Fitting an antibody to a Flavobacterium plasmid stabilization protein

The target is a plasmid stabilization protein from Flavobacterium sp., or possibly one domain of it. Its site spans a strand near the N-terminus and the helices that follow. The binder is an antibody Fv.

Target sequence: MEIIFMNSYLRALKKIKNADLILDLNKAIENVENAVTFSEILNVKKLSGFSNCYRIKVNNYRIGLVLDNNVITFVQFEHRKDIYKKFP

Starting design: VH: EVQLVESGGGLIQPGGSLRLSCVVSGFFDSLDVFSWIRQAPGKGLEWVSVIVLLSFASYADSVKGRFTISRDSSQNTLYLQMNSLRAEDTAVYYCARPEDSYLAWGQGTLVTVSS VL: DIQMTQSPSPLSASVGDRVTITCQASQDISNDLNWYQQKPGKAPKLLIHDASSLQAGVPSRFSGSGSGTDFTFTISSLQPEDIATYYCQQDLITPVTFGGGTKVEIK

Every structure and binding effect here is inferred by computation, not observed in an experiment. Antibody residues carry H: or L: for the heavy or light chain and are numbered sequentially along each, while target residues have no prefix. Each mutant is built on the best design so far, the incumbent, and compared with it.

Relative to the starting design, H:Val33 to Ala with L:Leu92 to Tyr is predicted to make a poorer binder. In CDR-H1, valine rests against Leu10, which the shorter alanine hardly reaches. In CDR-L3, tyrosine keeps leucine's packing on Met6 and backbone hydrogen bond to Asn7. The pose also shifts, gaining some packing but costing CDR-H2 its backbone hydrogen bonds to Asn26.

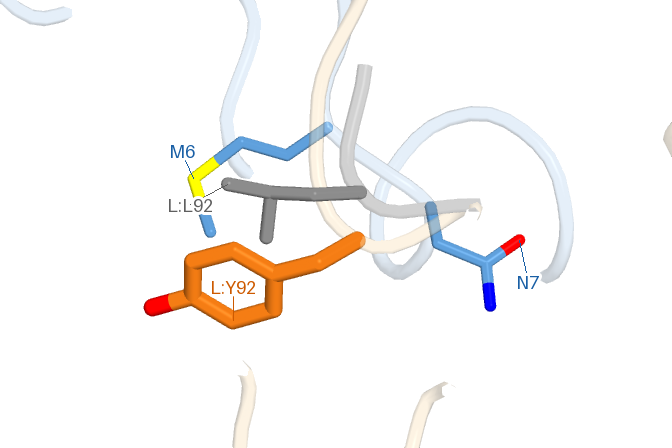
L:Leu92 to Tyr beside Met6 and Asn7, with the old side chain gray, the new one orange and target residues blue. Each close-up shows one of several predicted models, with close polar atoms joined by dashes; a bond that most other predictions lack is treated as absent in the text.

Should H:Asp32 change to Phe and H:Pro98 to Leu, recognition is expected to improve. Aspartate has no lasting contact, whereas phenylalanine lies against Lys14. In CDR-H3, leucine keeps proline's backbone hydrogen bond to Lys14 and adds packing on Asn7 and Leu10. H:Arg97 also no longer sits near the like charge of Lys14. Better nonpolar coverage and less repulsion may both help, and this mutant becomes the incumbent.

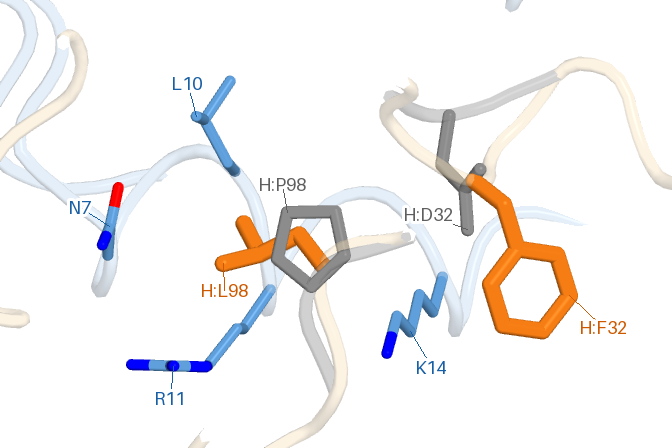
H:Pro98 to Leu and H:Asp32 to Phe, with Asn7, Leu10, Arg11 and Lys14.

The predicted effect on affinity of H:Leu31 to Ile with H:Phe32 to Gly is about nil. Isoleucine settles against Ile22, which leucine only grazes, but glycine gives up the Lys14 packing and H:Arg97 is again near that lysine. Gain and loss may cancel, and the incumbent stays.

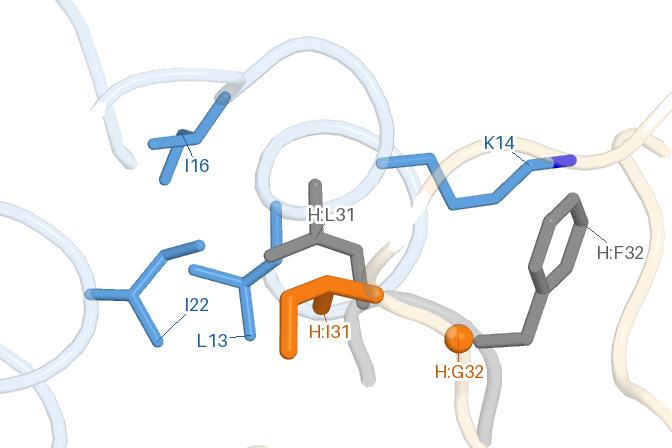
H:Leu31 to Ile and H:Phe32 to Gly, with Leu13, Lys14, Ile16 and Ile22.

Together, H:Val52 to Pro, H:Leu98 to Met and L:Thr94 to Leu make a far poorer binder in the model. All three original residues pack on Leu10, with the valine also covering Phe5 and the threonine hydrogen bonding to Asn7 and the backbone of Phe5. The mutant has no reliable pose, so there are no new contacts to explain the loss.

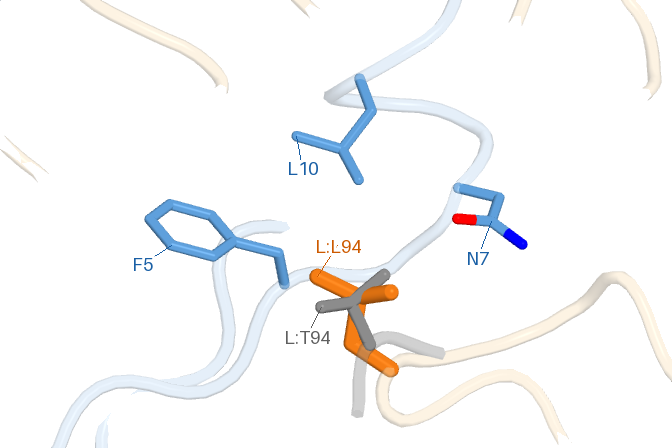
L:Thr94 to Leu, with Phe5, Asn7 and Leu10.

If H:Val33 becomes Met and H:Ser55 becomes His, predicted recognition deteriorates sharply. Methionine reaches beyond Leu10 to Leu13 and Lys14, but H:Leu98 loses Leu10, perhaps through crowding. In CDR-H2, the small serine hydrogen bonds to Asn26 and Glu30, while histidine merely brushes Glu33.

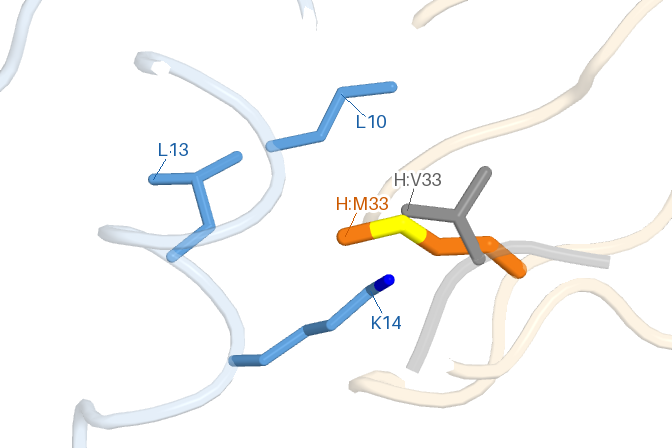
H:Val33 to Met, with Leu10, Leu13 and Lys14.

For H:Leu54 to Phe with H:Tyr102 to Gly, the computed effect on affinity is beneficial. Phenylalanine keeps leucine's packing on Ile22, Leu23 and Asn26 and its backbone hydrogen bond to Asn26. Glycine, like tyrosine, scarcely meets Arg11, though H:Leu98 now packs there. The ring may fill its hydrophobic patch better, but such similar contacts explain little. Both mutations carry forward.

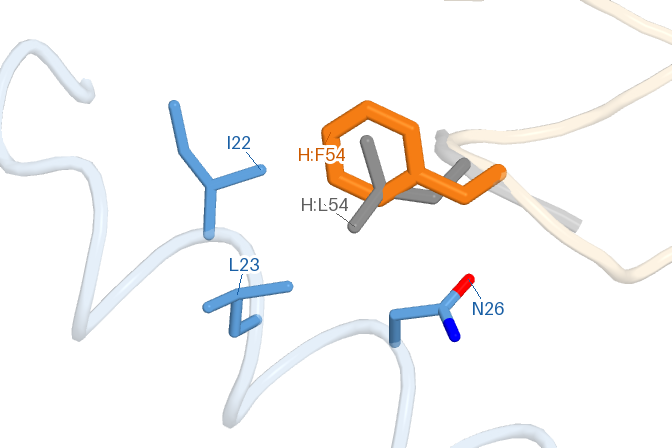
H:Leu54 to Phe, with Ile22, Leu23 and Asn26.

Against this new incumbent, H:Val52 to Leu with H:Phe56 to Arg is predicted to bind less well. Leucine keeps Phe5 but loses Leu10. The phenylalanine covers Ile3, Phe5, Ile29 and Glu33, and arginine lets go of Ile3 and Phe5 while gaining a hydrogen bond to Asn26 and a salt bridge with Glu33. In this pose, the polar gains apparently do not repay the lost packing.

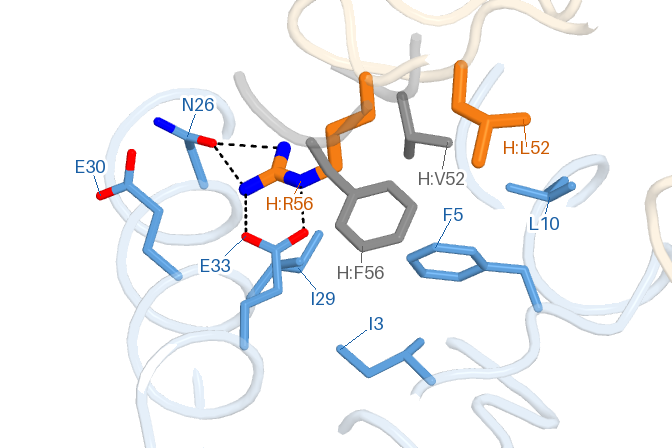
H:Phe56 to Arg and H:Val52 to Leu, with Ile3, Phe5, Leu10, Asn26, Ile29 and Glu33.

Should H:Phe56 change to Met and H:Ser101 to Ala, recognition is expected to fall steeply. Methionine retains the ring's contacts except Ile3, and H:Phe54 and H:Ser55 lose their backbone hydrogen bonds to Asn26. Alanine, like serine, only skims Arg11. A less securely seated CDR-H2 is a plausible cause.

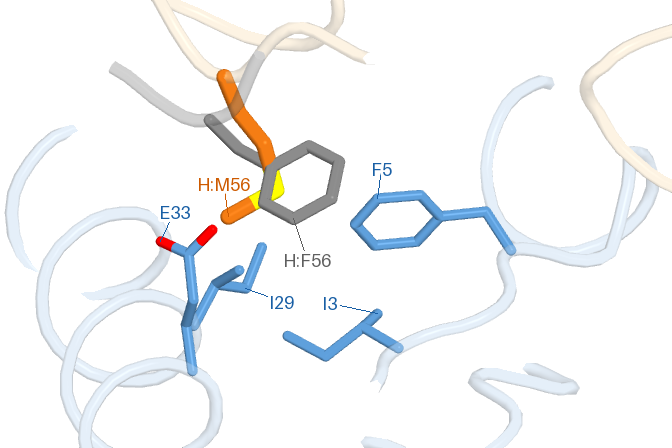
H:Phe56 to Met, with Ile3, Phe5, Ile29 and Glu33.

Little effect on affinity is expected from H:Phe32 to Leu with L:Leu92 to Arg. Leucine gives up the ring's contact, which in this incumbent is with Ile22. Arginine preserves the Met6 packing and the Asn7 backbone bond, which needs no particular side chain. L:Asp50 gains a salt bridge with Arg11 as CDR-H3 loosens there, and the incumbent stays.

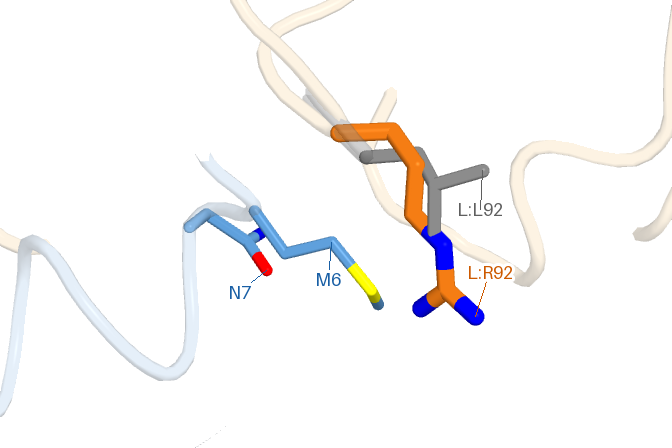
L:Leu92 to Arg, with Met6 and Asn7.

Compared with the incumbent, H:Asp100 to Trp with L:Asp91 to Asn gives a poorer predicted binder. The heavy-chain aspartate forms a salt bridge with Lys14, and the light-chain one with Arg11. Tryptophan packs on Arg11 and asparagine still hydrogen bonds to Asn7, but neither is charged. This basic stretch of helix seems to prefer acidic partners.

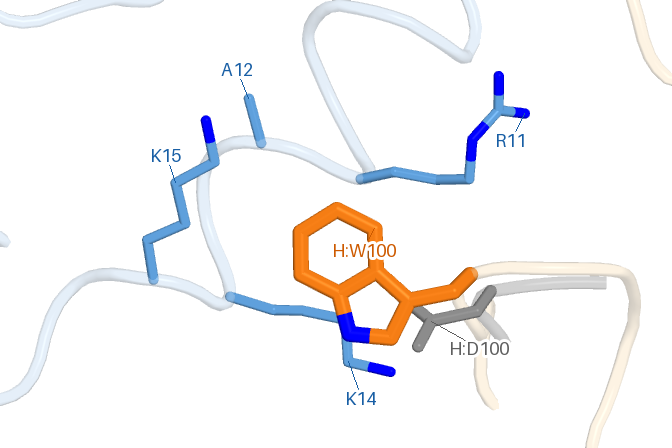
H:Asp100 to Trp, with Arg11, Ala12, Lys14 and Lys15.

If H:Leu31 becomes Met and H:Ser55 becomes Asp, modelled recognition deteriorates greatly. Methionine finds Leu13 and Ile22 where leucine has no stable partner. Aspartate, however, loses serine's hydrogen bonds to Asn26 and Glu30 and forms nothing lasting, possibly because Glu30 and Glu33 repel it.

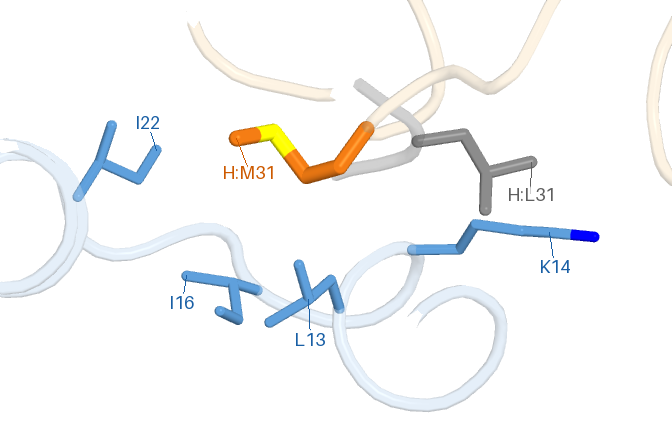
H:Leu31 to Met, with Leu13, Lys14, Ile16 and Ile22.

The predicted effect of combining H:Phe32 to Pro, H:Ser55 to Gly and H:Leu98 to Tyr is strongly detrimental. Proline leaves Ile22, and glycine loses serine's hydrogen bonds. Tyrosine holds only Leu10, where leucine also packs on Asn7 and Arg11. All three heavy-chain loops lose contact, so no one mutation can be blamed.

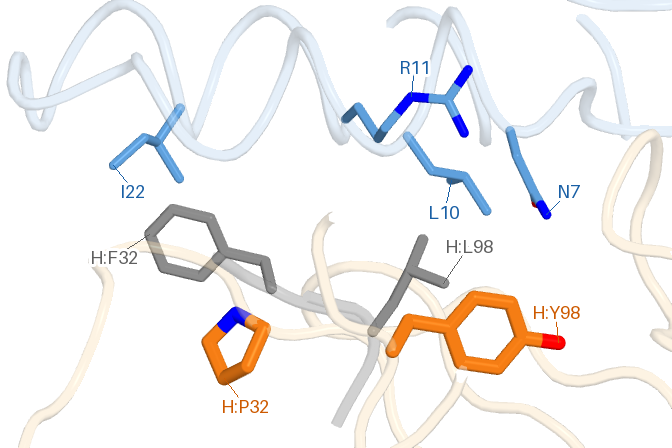
H:Leu98 to Tyr and H:Phe32 to Pro, with Asn7, Leu10, Arg11 and Ile22.

Relative to the incumbent, H:Asp29 to Glu, H:Phe56 to His and H:Leu98 to Val are computed to make a much poorer binder. Both acids at H:29 sit on the fringe of the site. Histidine trades Ile3 and Phe5 for hydrogen bonds to Asn26 and Glu33, while H:Phe54 and H:Ser55 lose theirs to Asn26. Valine seems too short to reproduce leucine's packing on Asn7, Leu10 and Arg11.

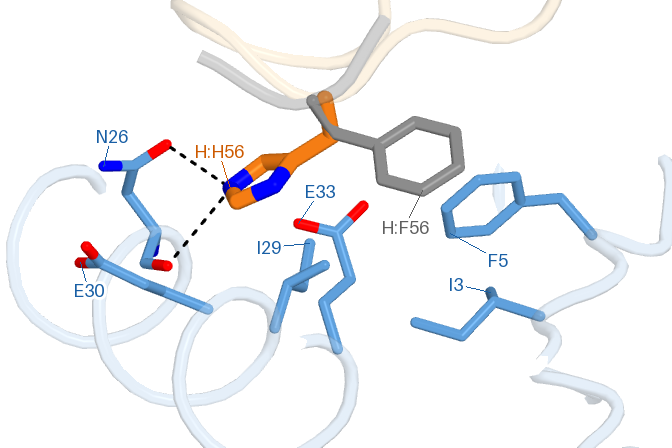
H:Phe56 to His, with Ile3, Phe5, Asn26, Ile29, Glu30 and Glu33.

Should H:Ser55 change to Leu, L:Leu92 to Tyr and L:Thr94 to Ile, recognition is expected to worsen. Leucine only grazes serine's partners, Asn26 and Glu30, and tyrosine again preserves the contacts at L:92. Isoleucine keeps the backbone bond to Phe5 and packs on Phe5 and Leu10, but loses threonine's hydrogen bonds to Asn7. The missing hydroxyls may account for the decline.

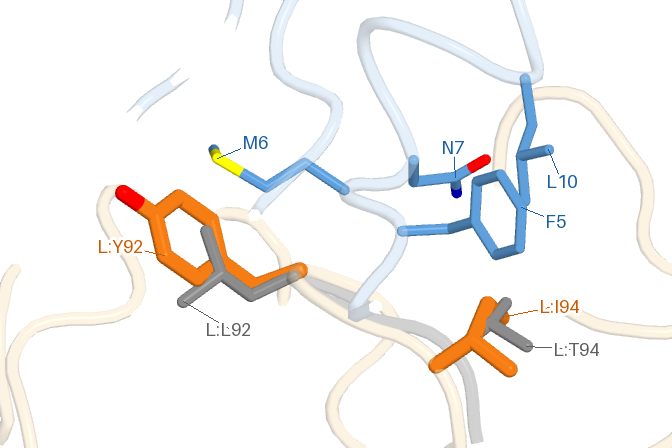
L:Thr94 to Ile and L:Leu92 to Tyr, with Phe5, Met6, Asn7 and Leu10.

For H:Leu53 to Pro, H:Phe56 to Arg and H:Ser58 to Arg together, the predicted effect on affinity is beneficial. Proline keeps Leu13 but releases Leu25, Asn26 and Ile29, and in a shifted pose H:Phe54 takes over Leu25 and Ile29. H:Arg56 leaves the ring's hydrophobic partners but packs on Glu33 and makes a backbone hydrogen bond to it. H:Arg58 bonds to the backbone of Ile3, where serine has no steady contact. Since H:Arg56 also appears in a poorer mutant, the gain probably depends on the loop reseating as a whole. All three mutations are kept.

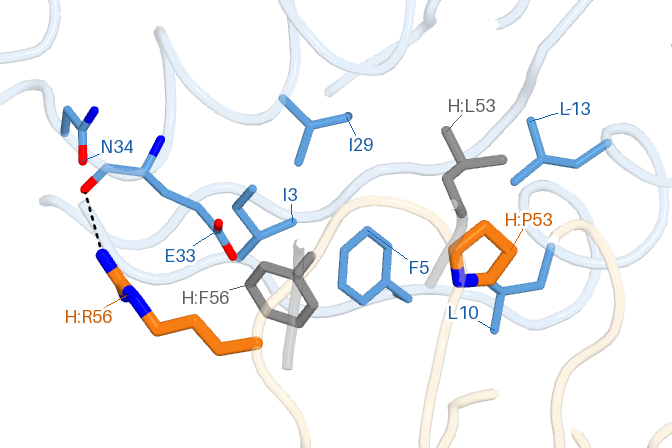
H:Phe56 to Arg and H:Leu53 to Pro, with Ile3, Phe5, Leu13, Ile29 and Glu33.

That mutant is the best overall, with a confidently modelled interface and far better predicted binding than the start. It carries H:Phe32, H:Pro53, H:Phe54, H:Arg56, H:Arg58, H:Leu98 and H:Gly102.

Final design: VH: EVQLVESGGGLIQPGGSLRLSCVVSGFFDSLFVFSWIRQAPGKGLEWVSVIVPFSRARYADSVKGRFTISRDSSQNTLYLQMNSLRAEDTAVYYCARLEDSGLAWGQGTLVTVSS VL: DIQMTQSPSPLSASVGDRVTITCQASQDISNDLNWYQQKPGKAPKLLIHDASSLQAGVPSRFSGSGSGTDFTFTISSLQPEDIATYYCQQDLITPVTFGGGTKVEIK

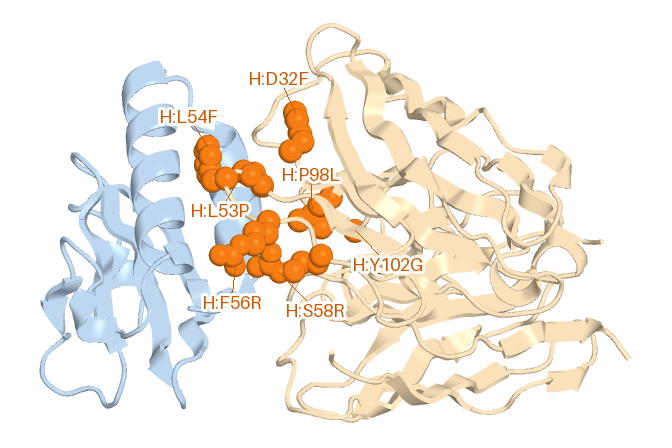
The final complex, with the target pale blue, the binder pale orange and side chains that differ from the start as orange spheres.

The predictions favor a binder that surrounds Leu10 with modest aliphatic side chains (H:Val33, H:Val52 and H:Leu98) and lays an aromatic ring at H:54 across Ile22, Leu25 and Ile29. They favor aspartates at H:100 and L:91 facing Lys14 and Arg11, a hydroxyl at L:94 for Asn7, and a small hydrogen-bonding serine at H:55, which ends up paired with Glu33. CDR-L3 holds Phe5 and Asn7 partly through its backbone, and L:92 and H:32 appear to allow some variety.

Because the mutations come in groups, the cautions are tentative. The predictions argue against resizing the residues around Leu10, neutralizing both aspartates or replacing H:Ser55. At H:56 they favor keeping phenylalanine, unless arginine arrives with H:Pro53 and H:Arg58 and the rest of the loop covers the hydrophobic surface it leaves.